Student: The target is Peptidase S1 and S6 chymotrypsin/Hap, from Burkholderiaceae.

Target sequence: MHPLTDAERRKSDLPQGLMVESTPEGAAKAGIQPGDIVLGVNDALVESQEKLAAATSTTGKKVSLLIQRNRARSFVSVDLK

Starting minibinder: SSLLERMKALFLKEAPEKFKKDGKEIFDEVEKEEGTDLSMEQIKEIMAKKFDKVGLEALLAMAKVISKIEN

Structure prediction before any mutation:
Amino acid sequence: MHPLTDAERRKSDLPQGLMVESTPEGAAKAGIQPGDIVLGVNDALVESQEKLAAATSTTGKKVSLLIQRNRARSFVSVDLK
Amino acid sequence: SSLLERMKALFLKEAPEKFKKDGKEIFDEVEKEEGTDLSMEQIKEIMAKKFDKVGLEALLAMAKVISKIEN
């Protein structure tokens, strides 16, 4: 994952987010794809992979992601075990 | 109580106060339009569209509710 570049922010009309470059097995099983933009985790916007990692370390069995794909927002839950 | 009703109660309990009115209206609208026998995946799909109209922070409040129900 990487923070959105200026070009990516312009294309997506988003102020911030994490671009998904590849999907580890757990994220792929949840339906996350390369090219998705992670906007938030639970009740927090994410601007860095460190914030995403911190949220996953304090969450129980699943984490709820807010993503954008093809200009549509979706809730996606990812198993952490 | 139904999954939708449990989520409504949790949203009204835990969401920031500024979204509780909008959240209540959305939950009541969904119950009226779709009924109460929705799956979690149906609720996620519907609520992403409804809460998107309120704003990004409201979407995040809903994401937290989903996380709590699923944990």

All structures and binding effects here are computed predictions, not measurements.

What do A63P and N71V do to the binder?

Tutor: Predicted affinity falls. Pro63, in helix 4, keeps alanine's contacts, but Val71 at the tail loses asparagine's hydrogen bonds to the backbone of target Lys61 and Lys62. Valine's side chain cannot make such bonds, and proline may also strain the helix.

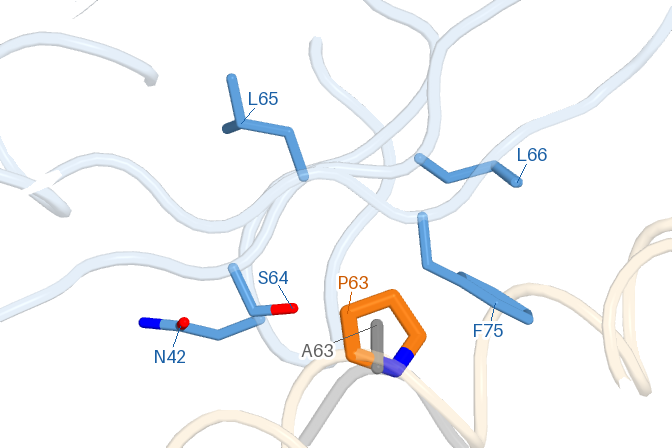
A63P is shown near target Asn42, Ser64 and Phe75, with the old side chain gray, the new one orange and target residues blue. These views use one predicted model apiece and draw its polar contacts as dashes; the text goes by what most predictions agree on, which may be fewer bonds.

Student: What about L59I with N71R?

Tutor: This variant ranks worse than the starting design. Ile59 in helix 4 still meets target Leu66, Arg73 and Phe75, while Arg71 finds no lasting partner. Losing the tail's hydrogen bonds is again a plausible cost.

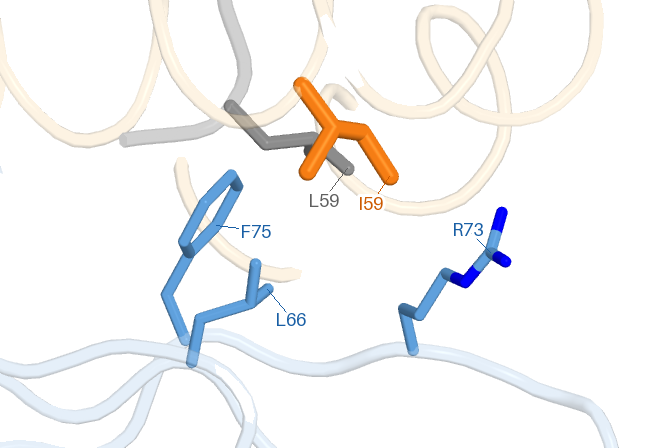
L59I is shown with target Leu66, Arg73 and Phe75.

Student: And L56A with L60Y, both in helix 4?

Tutor: The modelled interaction gets much weaker. Ala56 no longer reaches target Leu45. Leu60 rests against target Asp43, Ala44, Leu45 and Leu66, whereas the bulkier tyrosine keeps only the leucines.

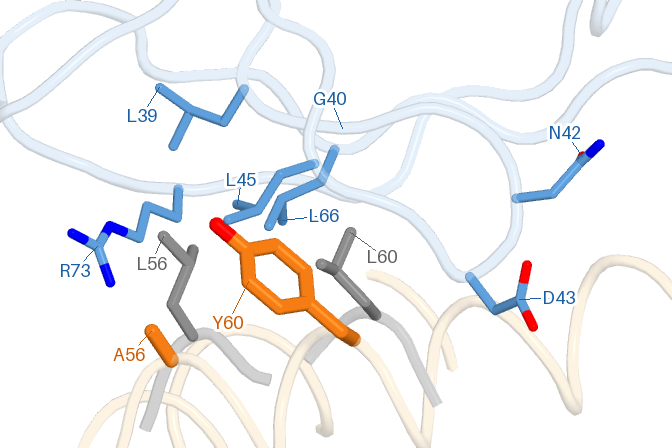
L60Y and L56A appear beside target Asp43, Leu45 and Leu66.

Student: How do L56I and S67N fare?

Tutor: Predicted affinity rises, and this becomes the parent sequence. Ile56 extends its hydrophobic contact from target Leu45 to Leu39 and Leu66. Further along helix 4, Asn67 keeps serine's hydrogen bond to target Asn42, nestles against that residue and adds a bond to the target's Lys62 backbone. Either substitution could supply the gain.

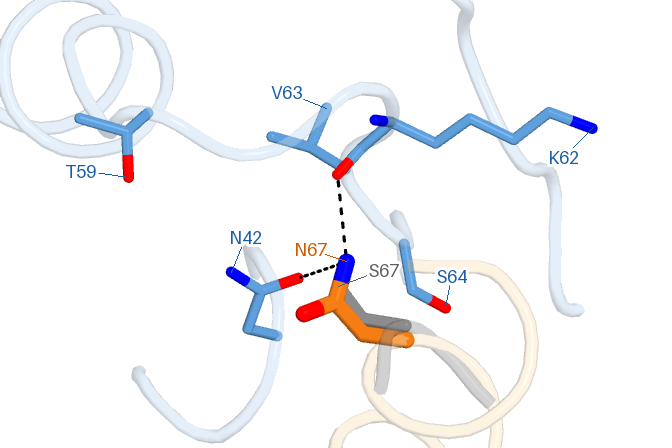
S67N is shown with target Asn42 and Lys62.

Student: What happens with N67H and N71E?

Tutor: The variant is a poorer predicted binder. His67 retains the bond to the target's Lys62 backbone but loses the one to target Asn42. Glu71 lets go of the target, perhaps because a carboxylate cannot donate hydrogen bonds as an amide does.

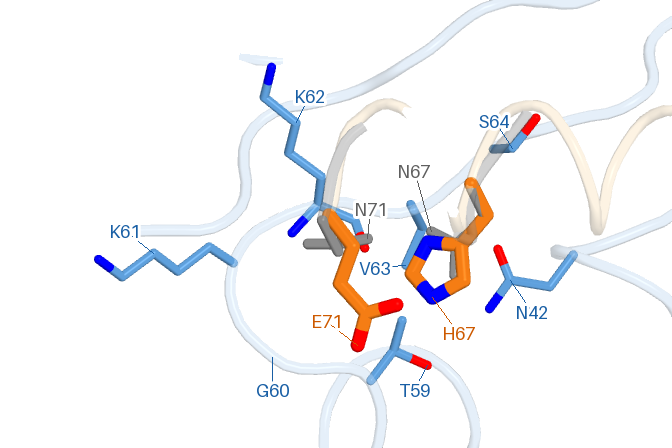
N67H and N71E appear near target Asn42, Lys61 and Lys62.

Student: What about L59Q and A63S?

Tutor: This ranks better, so both substitutions join the parent sequence. Gln59 trades leucine's packing against target Arg73 and Phe75 for a hydrogen bond to that arginine. Ser63 adds bonds to target Ser64 and the target's Asn42 backbone. These polar contacts seem to outweigh the lost salt bridges from binder Asp52 to target Arg73 and binder Lys64 to target Asp43.

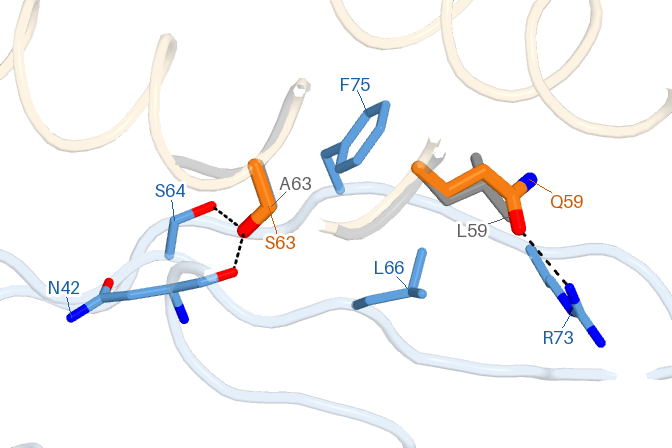
A63S and L59Q are shown with target Asn42, Ser64 and Arg73.

Student: And D52E together with S63A?

Tutor: Predicted affinity falls. Binder position 52, in helix 3, only grazes the target with either side chain. Ala63 loses the hydroxyl's hydrogen bonds, which is the likelier cause, even though binder Lys64 regains its salt bridge.

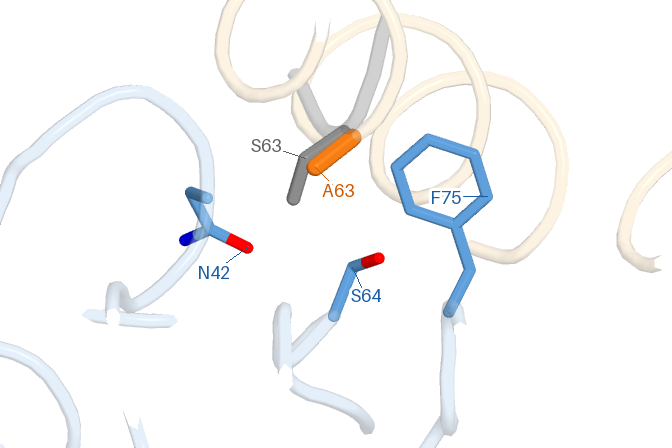
S63A appears beside target Asn42, Ser64 and Phe75.

Student: What do A48K and L60A do?

Tutor: They make a far poorer predicted binder. Lys48 in helix 3 reaches beyond target Phe75 to Arg73 and Ser74, hydrogen bonding to the latter. Ala60, however, touches only target Asp43, and losing leucine's hydrophobic packing probably outweighs those additions.

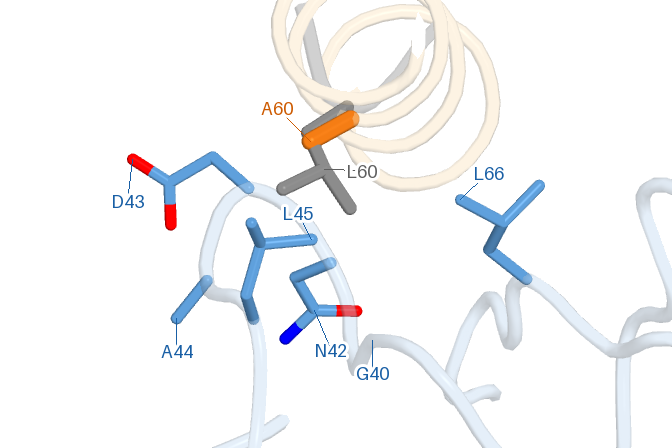
L60A is shown with target Asp43, Ala44, Leu45 and Leu66.

Student: How about L60Y with E70L?

Tutor: It ranks far worse. Tyr60 again misses target Asp43 and Ala44. Leu70, at the end of helix 4, stays against target Lys62 but loses glutamate's hydrogen bond to target Ser77. Binder Ile56 and Asn67 also lose contacts.

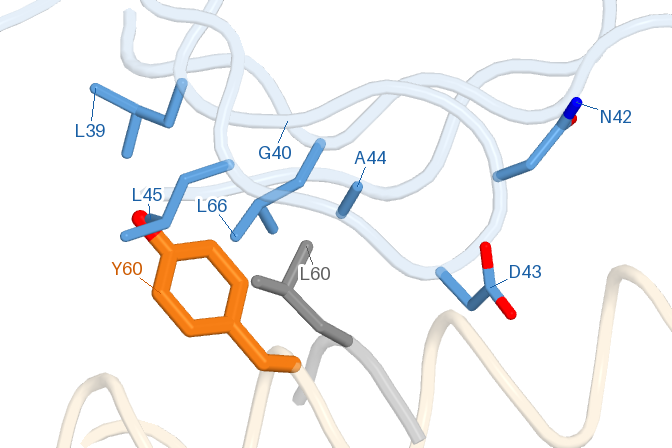
L60Y appears among target Asp43, Ala44, Leu45 and Leu66.

Student: And K44W with E70D?

Tutor: Predicted affinity falls sharply. Lys44 in helix 3 lies against target Phe75 and hydrogen bonds to target Ser77, while tryptophan only brushes them. Asp70 keeps glutamate's contacts, so suspicion rests more on Trp44.

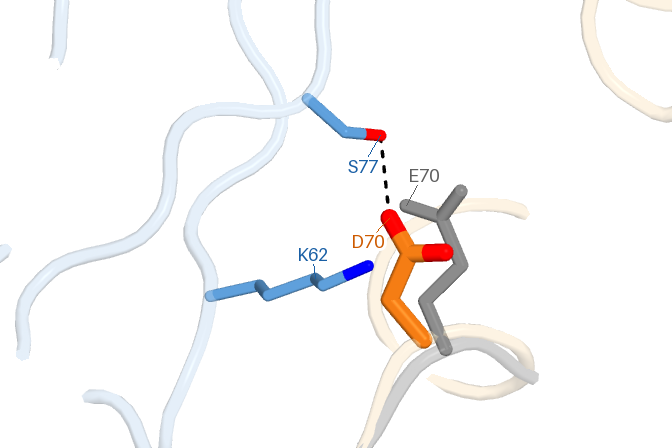
E70D is shown with target Lys62 and Ser77.

Student: What comes of L60F and N67K?

Tutor: The modelled interaction becomes far weaker. Phe60 keeps leucine's partners and adds target Leu39 and Gly40, but binder Ile56 loses target Leu45. Lys67 forfeits asparagine's hydrogen bonds. Touching more residues need not mean a better fit.

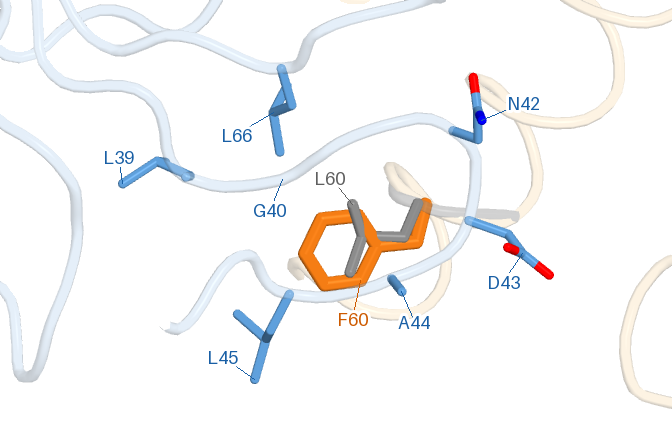
L60F appears near target Leu39, Gly40, Leu45 and Leu66.

Student: What about K44N and M47S in helix 3?

Tutor: That variant ranks much worse. Asn44 still meets target Phe75 but makes no bond to target Ser77, perhaps being too short. Binder position 47 hardly contacts the target before or after, so any cost there may lie within the binder's fold.

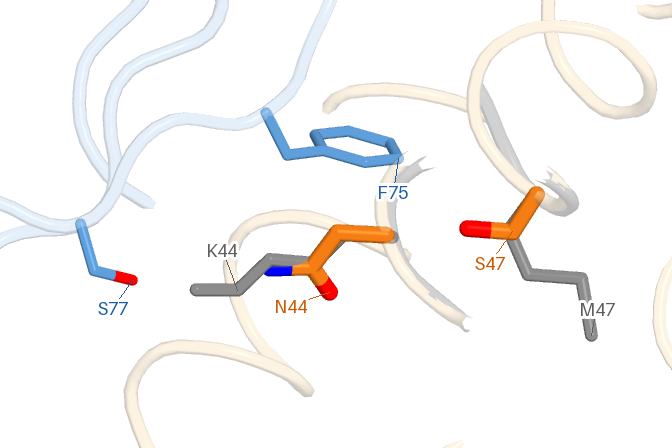
K44N and M47S are shown with target Phe75 and Ser77.

Student: And L60F with S63N?

Tutor: Predicted affinity drops. Phe60 exchanges target Asp43 and Ala44 for Leu39 and Gly40, and binder Ile56 again loses target Leu45. Asn63 still bonds to the target backbone, so the ring's altered packing may be the problem.

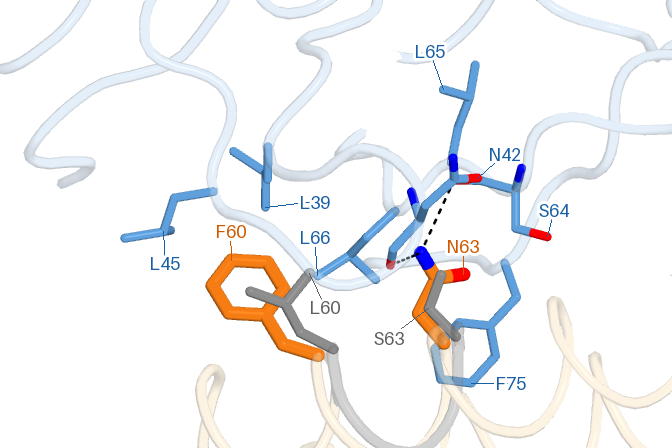
L60F and S63N appear beside target Leu39, Asn42, Leu45 and Ser64.

Student: How do S63M and N67S fare?

Tutor: The modelled interaction gets weaker. Met63 spreads across the target from Gly40 to Asn42 and Ser64 to Leu66, but without serine's hydrogen bonds. Ser67 loses asparagine's bonds too. This patch seems to reward polar contacts over bulk.

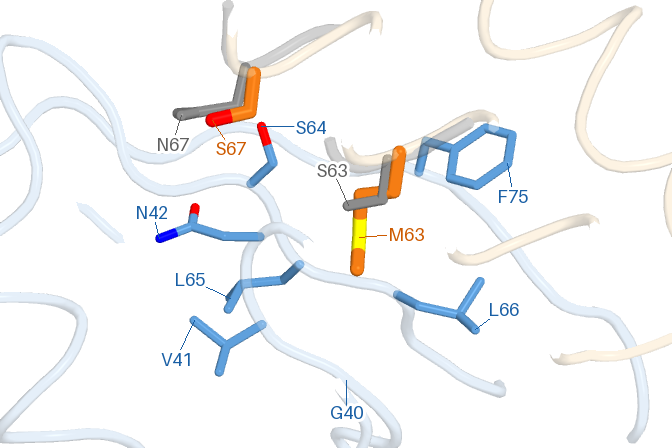
S63M and N67S are shown with target Gly40, Asn42, Ser64 and Leu66.

Student: What about L60F with S63I?

Tutor: This is a much poorer predicted binder. Phe60 shifts its contacts as it does alongside Asn63, while Ile63 offers packing but no hydrogen bonds. The larger penalty with isoleucine suggests that binder position 63 prefers a polar side chain, though isoleucine's branching may matter too.

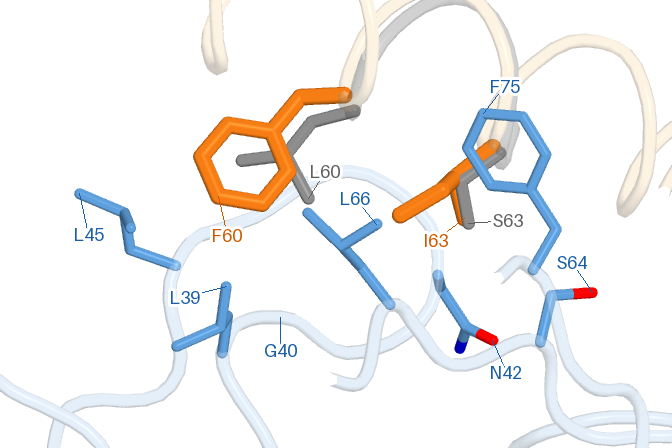
L60F and S63I appear near target Asn42, Leu45, Ser64 and Phe75.

Student: And K44E with Q59Y?

Tutor: Predicted affinity falls steeply. Tyr59 replaces the hydrogen bond to target Arg73 with packing against it and target Phe75, and binder Leu60 loses target Leu66. Glu44 keeps lysine's contacts despite the reversed charge. The contacts do not clearly explain so large a fall.

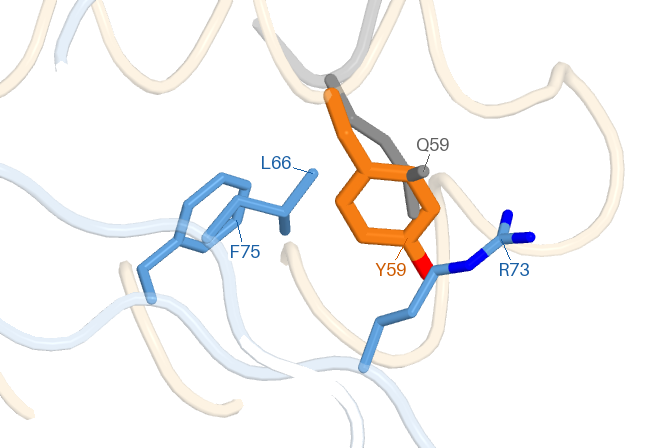
Q59Y is shown with target Leu66, Arg73 and Phe75.

Student: What do K44V and L60E do?

Tutor: The variant ranks far worse, and its placement on the target is uncertain. Valine cannot supply lysine's bond to target Ser77, and glutamate would put a charge against the target's leucines, but both explanations are inferred from the parent's structure.

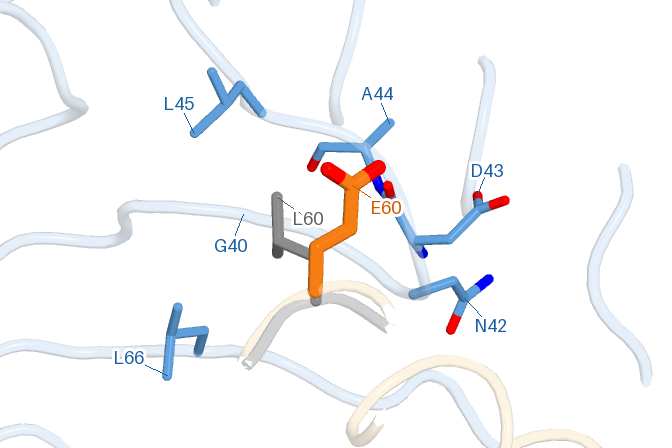
L60E is laid onto the parent's pose, near target Asp43, Leu45 and Leu66.

Student: How about D52H with E70R?

Tutor: The modelled interaction weakens greatly. His52 makes fuller contact with target Arg73. Arg70 gains a salt bridge to target Asp79, but loses the bond to target Ser77 and brings positive charge close to target Lys62. Binder Asn71 also loses its hydrogen bonds, possibly because repulsion displaces the tail.

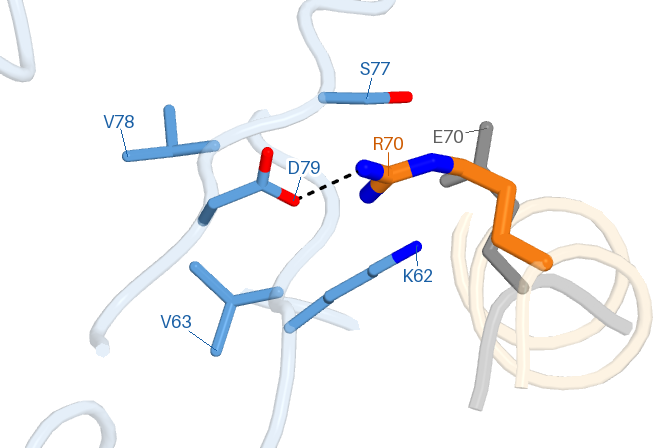
E70R appears beside target Lys62, Ser77 and Asp79.

Student: And A48Y with M62Y?

Tutor: They give a far poorer predicted binder, with no reliable model of the complex. In the parent sequence, Ala48 in helix 3 and Met62 in helix 4 both lie against target Phe75. Two tyrosines may overcrowd that space.

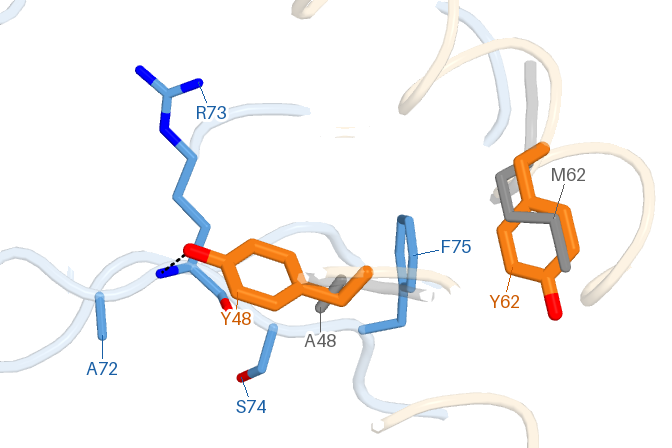
A48Y and M62Y are shown with target Arg73, Ser74 and Phe75.

Student: Which design is best overall?

Tutor: The one carrying L56I, L59Q, A63S and S67N, which ranks far better than the start and has a confidently predicted interface.

Its sequence is: SSLLERMKALFLKEAPEKFKKDGKEIFDEVEKEEGTDLSMEQIKEIMAKKFDKVGIEAQLAMSKVINKIEN

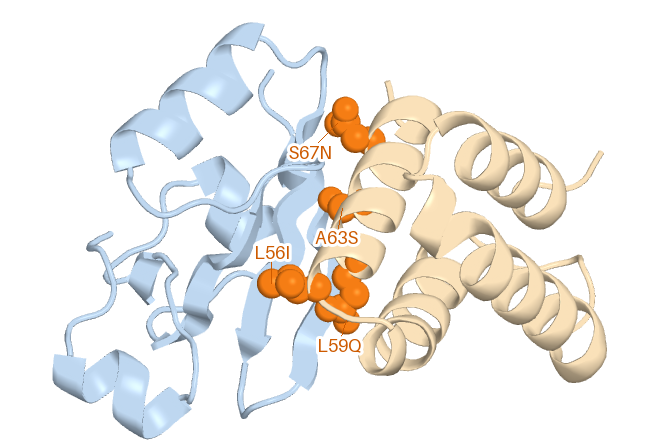
The final complex has the target in pale blue, the binder in pale orange and side chains changed from the start as orange spheres.

Student: What does this target want from a binder?

Tutor: The substitutions come in pairs, so individual preferences are inferences. The predictions favor aliphatic Ile56 and Leu60 against the target's Leu45 and Leu66. Every variant replacing Leu60 ranks lower, whether with a small, aromatic or charged residue.

They also favor neutral hydrogen bonding side chains along helix 4: Gln59 for target Arg73, a small Ser63 for target Asn42 and Ser64, and Asn67 for target Asn42 and the Lys62 backbone. Binder Lys44, Ala48, Met62 and Ile66 surround target Phe75, binder Lys44 and Glu70 bond to target Ser77, and the tail's Asn71 holds the target backbone.

The changes to avoid are those that remove these hydrogen bonds, crowd target Phe75 with aromatic rings or place positive charge beside target Lys62.